A phenylalanine on one strand of the target, flanked in sequence by serines and glycines, offers a broad aromatic face to a binder. The target is an outer membrane beta-barrel protein from Alcanivoracaceae, possibly just one domain of it, and the binder is a 116-residue nanobody. All structures and binding effects described here come from computation and still await testing at the bench.

Target sequence: MNKKTLISLLALGLTGPAWATEGHSQMGGFFGLKAGQMMVDAVDDGIGMDFDDSTNIGFYTGYVGESGLGFEIEYTQPTSKAGTGVPSVDYELTTIAAYGTFRSDGNVYLKGKAGLLREEVKVSGPGGSFSDRDSGLSVGAGLGFMLGRSRLEVEFTIIESDVNYLSVGFIF

Starting nanobody: QVQLVESGGGLVQPRGSLRLSCAASGFTVKDYMMSWYRQAPGKEREMVSTIASGDGSTNYSDSVKGRFTISRDNAKNTVYLHMNSLKPEDTAVYYCNAFKLGYNPWGQGTQVTVSS

The predicted pose of the binder on its target:
Amino acid sequence: MNKKTLISLLALGLTGPAWATEGHSQMGGFFGLKAGQMMVDAVDDGIGMDFDDSTNIGFYTGYVGESGLGFEIEYTQPTSKAGTGVPSVDYELTTIAAYGTFRSDGNVYLKGKAGLLREEVKVSGPGGSFSDRDSGLSVGAGLGFMLGRSRLEVEFTIIESDVNYLSVGFIF
Amino acid sequence: QVQLVESGGGLVQPRGSLRLSCAASGFTVKDYMMSWYRQAPGKEREMVSTIASGDGSTNYSDSVKGRFTISRDNAKNTVYLHMNSLKPEDTAVYYCNAFKLGYNPWGQGTQVTVSS
Repeated sequence: MNKKTLISLLALGLTGPAWATEGHSQMGGFFGLKAGQMMVDAVDDGIGMDFDDSTNIGFYTGYVGESGLGFEIEYTQPTSKAGTGVPSVDYELTTIAAYGTFRSDGNVYLKGKAGLLREEVKVSGPGGSFSDRDSGLSVGAGLGFMLGRSRLEVEFTIIESDVNYLSVGFIF
Repeated sequence: QVQLVESGGGLVQPRGSLRLSCAASGFTVKDYMMSWYRQAPGKEREMVSTIASGDGSTNYSDSVKGRFTISRDNAKNTVYLHMNSLKPEDTAVYYCNAFKLGYNPWGQGTQVTVSS
């Protein structure tokens, strides 16, 4: 691939009009930032604990195909430690995920996603901090709004059975 | 019904050894980050040692590194804390904990007393 061809391909990927119009205007590669709340629900079997929510920020990038089917990779990290219900014991939840996605057509559109998520939980307190990792299936749904050449997405993601992420994403 | 039952505490002389056990029922210890905490009178409960879910990677607080060893027996669904070179400052109630987001059960604790 020569220089002119490579530059042309990059320019096609960055052209704005395809991103700003109705229908399959979402088609193509994208990059977005997101922020929201990881909500940890205690299991009520007599031994669950009240975990504080965690504010998580991150990014996601991927591709939307002609049919609205696509793929995205998402990374989130906490902005601060959050409480576990045990005094002086806090947690930090970091996630990375790969999703298959669907976005409907329109200036207001539906979004669905399902995929694999890896989480890392760092637990901190007197005596030190320790991490644990887990992986599993994750699903989510949301609404998207076309804002000229940009998009706003509001999503609810099941991170795992007891952790949900309510987020707002901005795609440039 | 989830239970964590600690045992093996007692009175021991300085530089002595004890092995604490945490027998779990109602869940599989391999699936949780299992931890030992301790609480001395008038102090906050502090983390002592952890063993990670799955692969069983271990970690220790600075105050116990080189003296304490955490281990897990998946067949018996039990976690151990082998305490060596015990000091009077190790005197505390020792608690077993299982951790997963949304699920953080605790045992009743077992007293360890190190007397001169």

Numbering is sequential along each chain and follows no antibody scheme. In the starting model, that phenylalanine, the target's Phe130, meets the binder's framework Met47 and its CDR2 residues Thr50 and Asn59. The binder's CDR3 lies against a nonpolar patch formed by target Phe51, Tyr91, Leu93, Val121, Val123 and Val163, with acidic residues nearby. Each mutant is built on the current lead and compared with it.

## Mutant 1: Leu101 and Tyr103

Changing Leu101 to Pro and Tyr103 to Lys, both in the binder's CDR3, is favored by the calculation. Leucine lay against target Phe51, Tyr91, Leu93, Val121 and Val163, of which proline keeps only Val121. Tyrosine touched target Val43 and Ile47 and hydrogen-bonded to Asp45, whereas lysine forms a salt bridge with Asp162. Binder Gly102 loses its backbone hydrogen bond to target Val43.

The charge pair or a stiffer loop may outweigh these losses, but neither mutation can be credited alone. This mutant becomes the current lead.

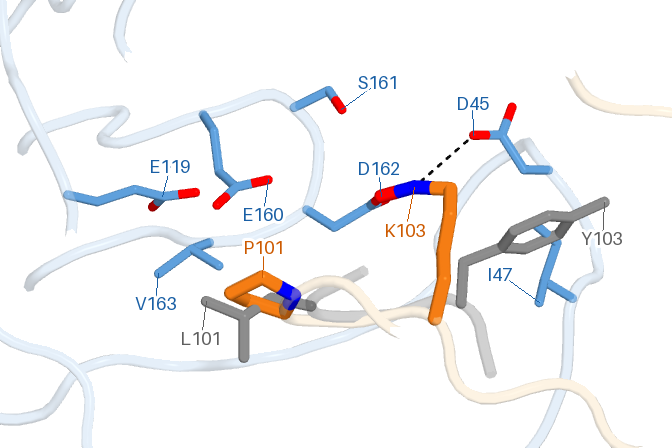
Leu101 to Pro and Tyr103 to Lys near target Asp45, Ile47, Asp162 and Val163, with old side chains gray, new ones orange and target residues blue. Each close-up shows one of several predicted models, with close polar atoms joined by dashes; a bond that most other predictions lack is treated as absent in the text.

## Mutant 2: Gly102

With Gly102 to Phe in CDR3, the modelled interface deteriorates sharply. Glycine only grazes the target around Val40, Phe51 and Asp162, and the mutant cannot be placed reliably. Glycine may permit a backbone shape or close approach that phenylalanine prevents.

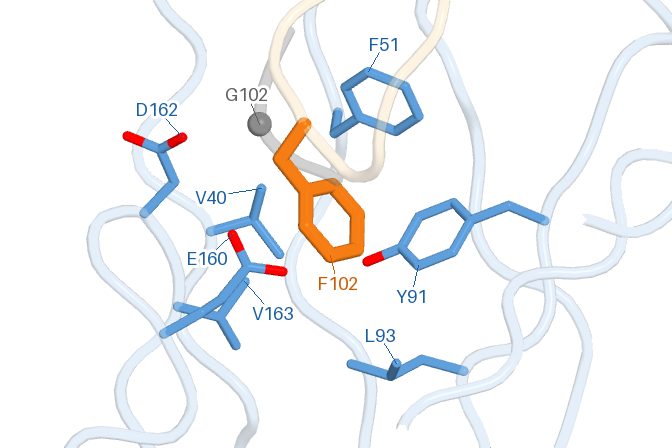
Gly102 to Phe beside target Val40, Phe51, Tyr91 and Asp162.

## Mutant 3: Pro105

Pro105 to Leu, at the end of CDR3, is predicted to be neutral. Proline rests against target Ile47, while leucine just brushes Asp45. The Ile47 contact appears to contribute little, and the current lead keeps its proline.

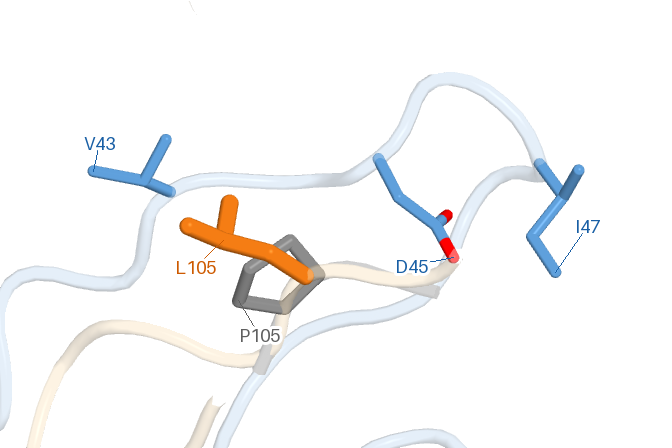
Pro105 to Leu near target Val43, Asp45 and Ile47.

## Mutant 4: Phe99

The CDR3 mutation Phe99 to Tyr ranks far worse. Phenylalanine sits among target Phe51, Val121 and Val123, but the tyrosine mutant yields no trustworthy arrangement of the complex. Since only a hydroxyl is added, this nonpolar pocket probably lacks room or a partner for it.

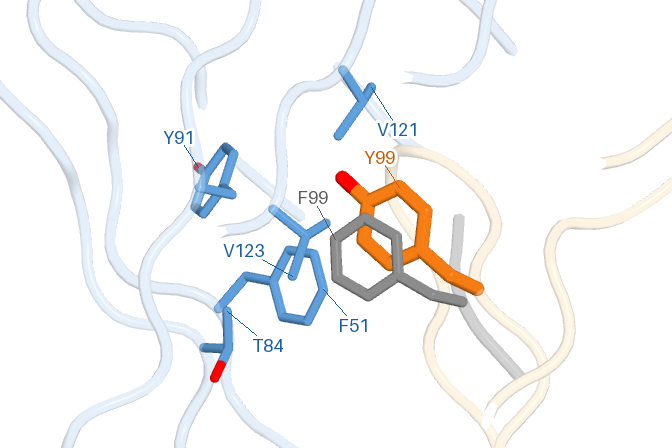
Phe99 to Tyr among target Phe51, Tyr91, Val121 and Val123.

## Mutant 5: Thr50

The modelled interface improves with Thr50 to Ser in CDR2. Both side chains touch target Phe130, so the differences lie with the neighbors. Binder Ser35 now reaches Phe130, Met33 gains target Ser131 and Met47 gains target Gly125, while binder Ser61 leaves target Gly127. Removing a methyl group plausibly lets this strand settle closer to the nanobody. Ser50 joins the current lead.

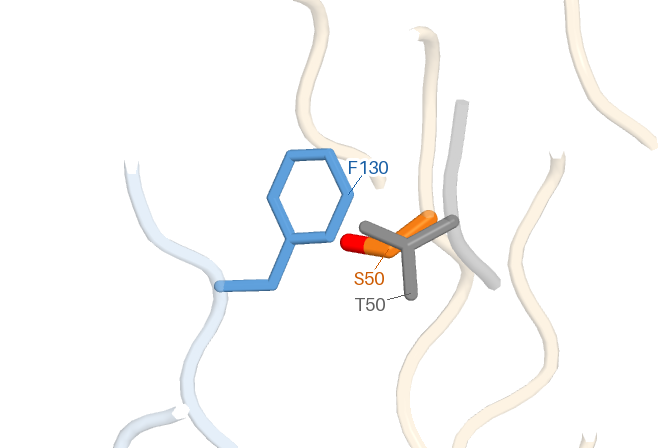
Thr50 to Ser beside target Phe130.

## Mutant 6: Met33 and Asn59

Combining Met33 to Leu in CDR1 with Asn59 to Ile in CDR2 is strongly disfavored by the calculation. Methionine spans target Val123, Phe130, Ser131 and Asp132, and asparagine also touches Phe130. The mutant's placement is too uncertain to give new contacts. Branched side chains may crowd the target's ring, though either mutation could be responsible.

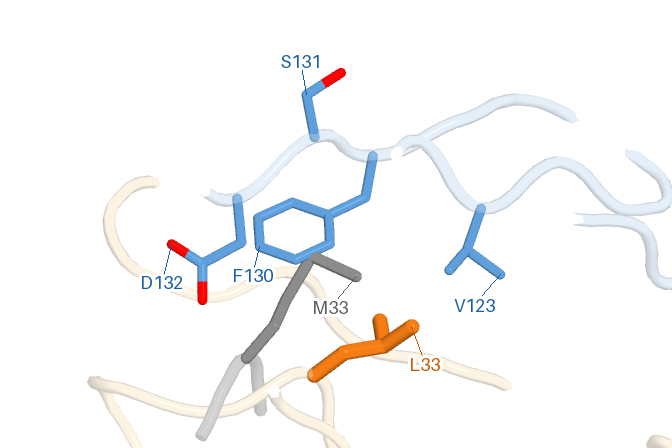
Met33 to Leu near target Val123, Phe130, Ser131 and Asp132.

## Mutant 7: Gly102

Gly102 to Phe, now made in the lead carrying Ser50, ranks far worse. In this lead's model, glycine has a backbone hydrogen bond to target Val43. Phenylalanine gives it up and lies against target Val40, Phe51, Tyr91, Leu93, Val121 and Val163, while binder Met33 loses target Val123. Extensive nonpolar contact is evidently not enough, perhaps because the loop must distort to make it.

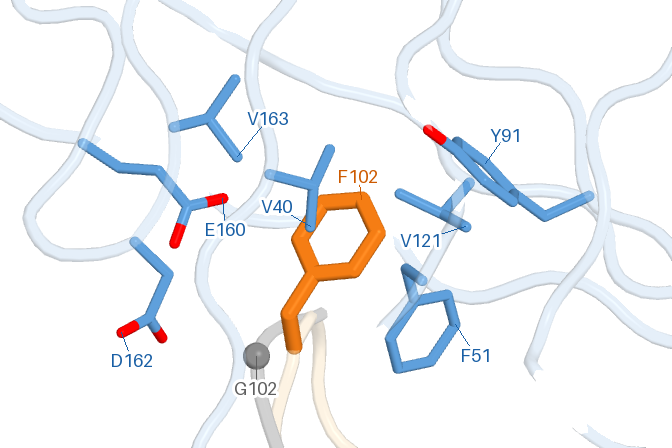
Gly102 to Phe near target Val40, Phe51, Tyr91 and Val121, with the old binder laid onto the new pose.

## Mutant 8: Asn104

Asn104 to Phe in CDR3 is predicted to be beneficial. Asparagine touched target Met49 and Phe51. Phenylalanine keeps Phe51 and extends to Thr84, Val86 and Val89 in a target loop, and binder Pro101 gains target Glu160. An aromatic ring likely suits this mostly nonpolar surface better than a small amide that prefers water. The current lead takes on Phe104.

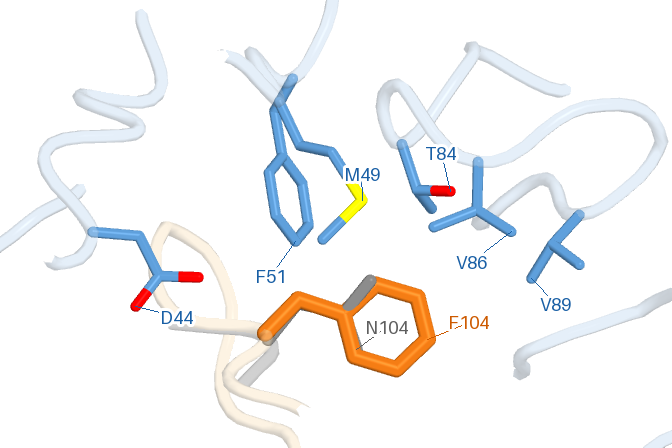
Asn104 to Phe among target Phe51, Thr84, Val86 and Val89.

## Mutant 9: Ser35 and Phe99

Ser35 to Asn in CDR1, together with Phe99 to Tyr, is predicted to be highly deleterious. Asparagine hardly reaches target Phe130, which serine contacted. Tyrosine retains target Val123 but loses Phe51 and Val121, and binder Pro101 also leaves Val121. A new backbone hydrogen bond between binder Met33 and target Asp132 does not compensate. Tyr99 fared badly by itself, so the effect of Asn35 remains unknown.

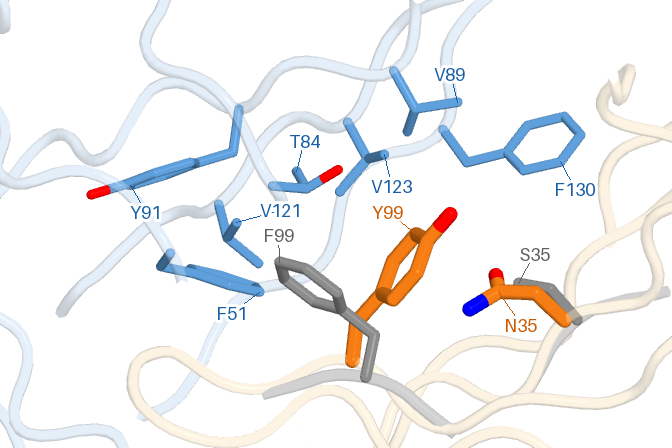
Ser35 to Asn and Phe99 to Tyr near target Phe51, Val121, Val123 and Phe130.

## Mutant 10: Phe99

When the mutation is Phe99 to Trp, the modelled interface deteriorates greatly. The indole keeps target Val123 but trades Phe51 and Val121 for Thr84 and Val89. Binder Met33 gains a backbone hydrogen bond to target Asp132 and loses Val123. The larger ring seems unable to sit where phenylalanine does, so aromatic character alone is insufficient.

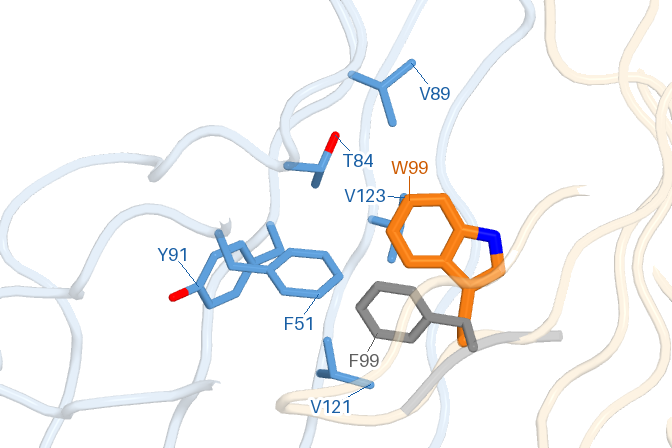
Phe99 to Trp among target Phe51, Thr84, Val89, Val121 and Val123.

## Mutant 11: Ser50 and Phe104

The pair Ser50 to Thr and Phe104 to Met ranks worse. Threonine still touches target Phe130, but binder Met33 and Ser35 no longer do. Methionine keeps target Phe51 and Thr84 while losing Val86 and Val89. Thr50 undoes an earlier gain, and a flexible chain may cover the target loop less well than a ring, but the two effects cannot be separated.

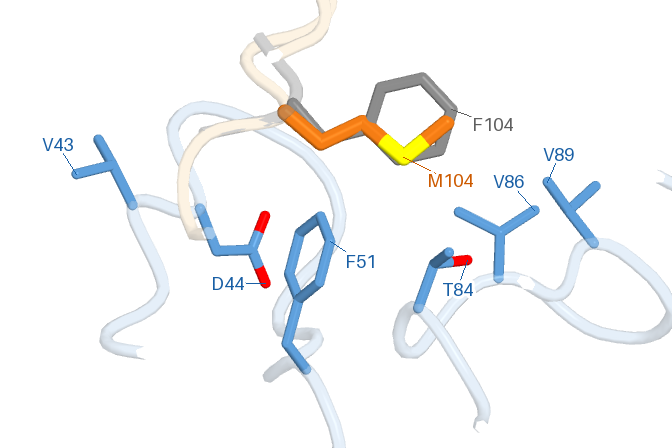
Phe104 to Met near target Phe51, Thr84, Val86 and Val89.

## Mutant 12: Ser50 and Pro101

Ser50 to Thr with Pro101 to Ile is disfavored by the calculation. Proline touches target Val121 and Glu160, whereas isoleucine contacts Val40, Tyr91, Leu93, Val121 and Val163. Threonine stays against target Phe130, but binder Ser35 loses that ring and Met47 loses target Ser124 and Gly125. Filling the nonpolar patch brings no net gain here, though Thr50 may mask isoleucine's own effect.

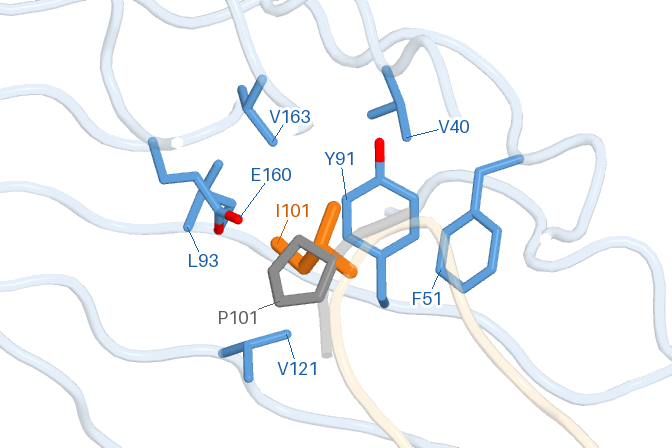
Pro101 to Ile among target Val40, Tyr91, Leu93, Val121 and Val163.

## Mutant 13: Phe99

For Phe99 to Pro, the predicted effect is severely deleterious. Proline touches target Met49 and Val123, leaving Phe51 and Val121, and the nanobody shifts on the target. Its framework Tyr37 gains target Met49 and Val86, while its Glu44 and Glu46 lose target Pro126 and its Ser35 loses Phe130. The movement suggests that the Phe99 ring helps position the whole binder, although proline also constrains the backbone.

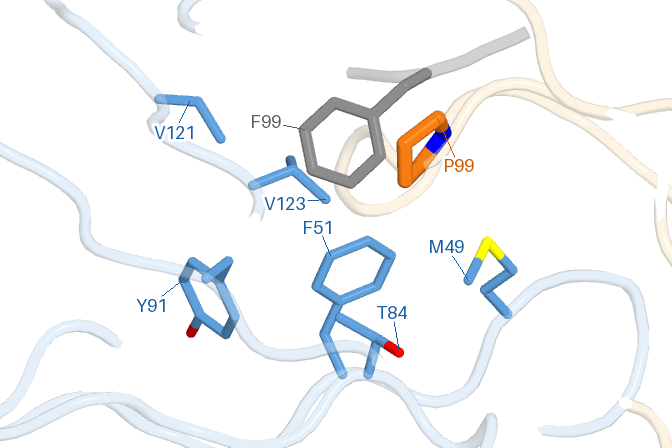
Phe99 to Pro near target Met49, Phe51, Val121 and Val123.

## Mutant 14: Phe104

The calculation strongly disfavors Phe104 to Tyr. Tyrosine keeps target Phe51, Thr84 and Val86 and exchanges Val89 for Met49. So small a change in contacts does not explain so large a decline. One possibility is that the hydroxyl is shielded from water without gaining a hydrogen bond.

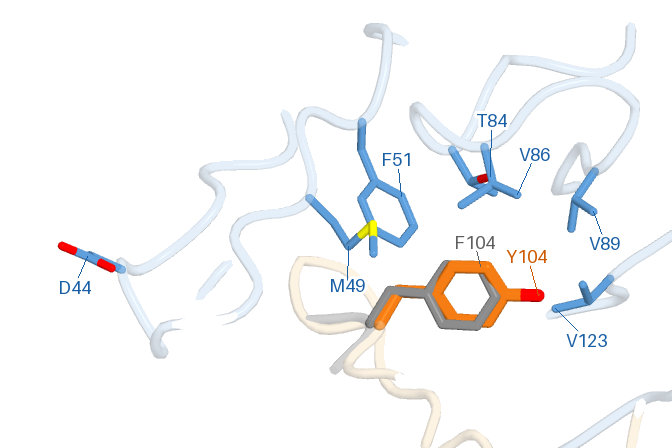
Phe104 to Tyr among target Met49, Phe51, Thr84, Val86 and Val89.

## Mutant 15: Pro101 and Lys103

With Pro101 to Asn and Lys103 to Tyr, the mutant ranks much worse. Asparagine hydrogen-bonds to target Glu119 in place of proline's contacts with Val121 and Glu160. Tyrosine touches target Val43, and the salt bridge to Asp162 disappears, although binder Lys100 forms another with target Asp134. The cost could lie in the lost Asp162 pairing, a looser loop, or both.

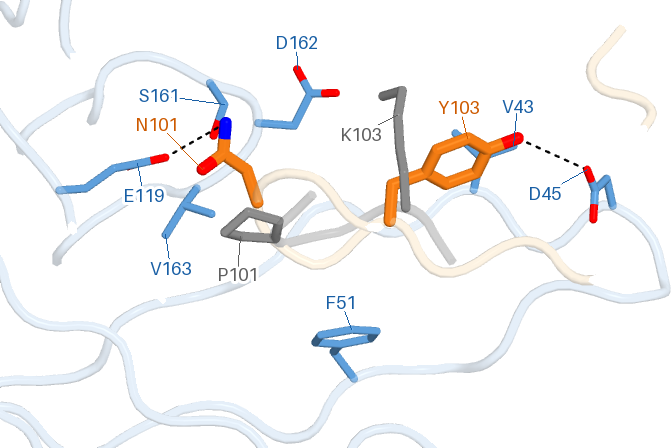
Pro101 to Asn and Lys103 to Tyr near target Val43, Glu119 and Asp162.

## Mutant 16: Ser50 and Pro101

Ser50 to Ile plus Pro101 to Ile makes the modelled interface deteriorate markedly. Ile101 spreads over target Val40, Phe51, Tyr91, Val121 and Val163. Ile50 touches target Phe130, as binder Ala52 now does, but binder Ser35 loses that ring and Met47 loses target Val123 and Ser124. The decline exceeds that of mutant 12, which differs only in having Thr50. Bulk at position 50 therefore seems to hold the target strand away.

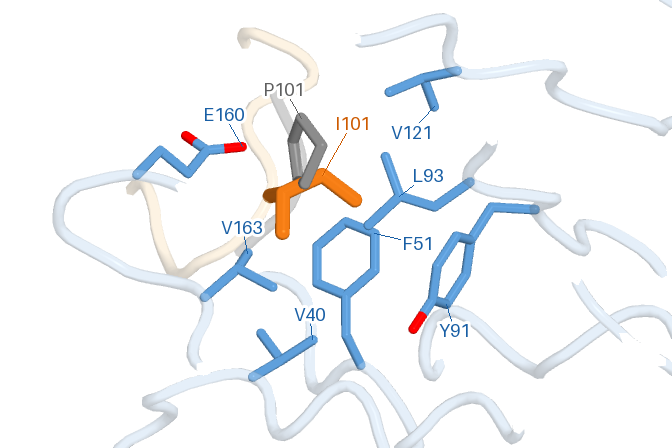
Pro101 to Ile among target Val40, Phe51, Tyr91, Val121 and Val163.

## Mutant 17: Phe99

Phe99 to Glu is heavily disfavored by the calculation. Of the ring's target partners, glutamate keeps only Val123. Binder Tyr37 and Asn97 pick up target Met49, but binder Met33, Ser35 and Glu44 lose target Val123, Phe130 and Pro126, respectively. A carboxylate is probably costly in this nonpolar pocket and, like every replacement tried here, fails to reproduce phenylalanine's fit.

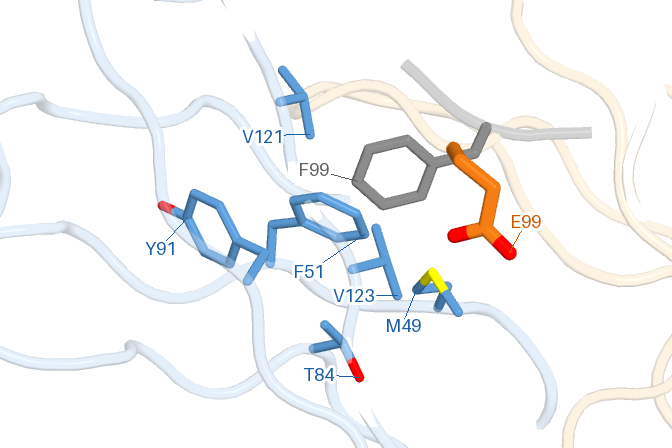
Phe99 to Glu near target Met49, Phe51, Val121 and Val123.

## Mutant 18: Gly102

Gly102 to Arg is predicted to be very deleterious. Where glycine only skims the target, arginine contacts Asp41 and Asp162, but no salt bridge appears despite the opposite charges. Binder Glu44 loses target Pro126, and binder Met47 loses target Gly128. As with phenylalanine, a large side chain here may disturb the loop and the seating of the framework.

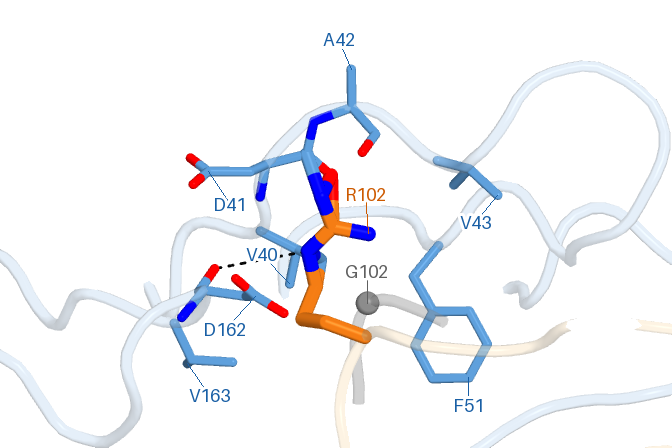
Gly102 to Arg near target Asp41, Val43, Phe51 and Asp162.

## What the target wants

The best design overall is mutant 8, which carries Thr50 to Ser, Leu101 to Pro, Tyr103 to Lys and Asn104 to Phe. It ranks far better than the starting nanobody, and its interface is predicted with confidence.

Final nanobody: QVQLVESGGGLVQPRGSLRLSCAASGFTVKDYMMSWYRQAPGKEREMVSSIASGDGSTNYSDSVKGRFTISRDNAKNTVYLHMNSLKPEDTAVYYCNAFKPGKFPWGQGTQVTVSS

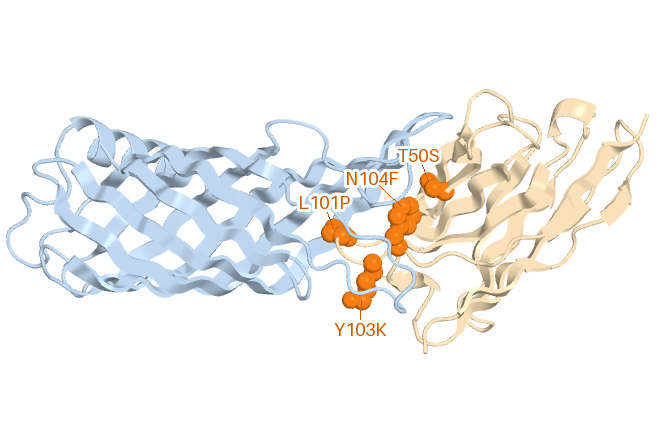
The whole final complex, with the target pale blue, the binder pale orange and side chains that differ from the start as orange spheres.

Around target Phe130, the predictions favor a close fit, with a small serine at binder position 50 and Met33, Ser35, Met47 and Asn59 surrounding the ring. Binder Met47 also forms a backbone hydrogen bond with target Pro126, and binder Ser53 hydrogen-bonds to target Asp132, though neither was varied.

In CDR3, they favor phenylalanine at position 99, against target Phe51, Val121 and Val123, and at position 104, against target Phe51, Thr84, Val86 and Val89. Pro101 and Lys103 are favored as a pair, with the lysine bridging to target Asp162. Position 102 does best as glycine, while position 105 tolerates leucine as well as proline.

The predictions argue against branched side chains at binder position 50, bulk at 102, tyrosine at 99 or 104, and tryptophan, proline or glutamate at 99. Added nonpolar contact is favored only where it appears to leave the rest of the nanobody well seated.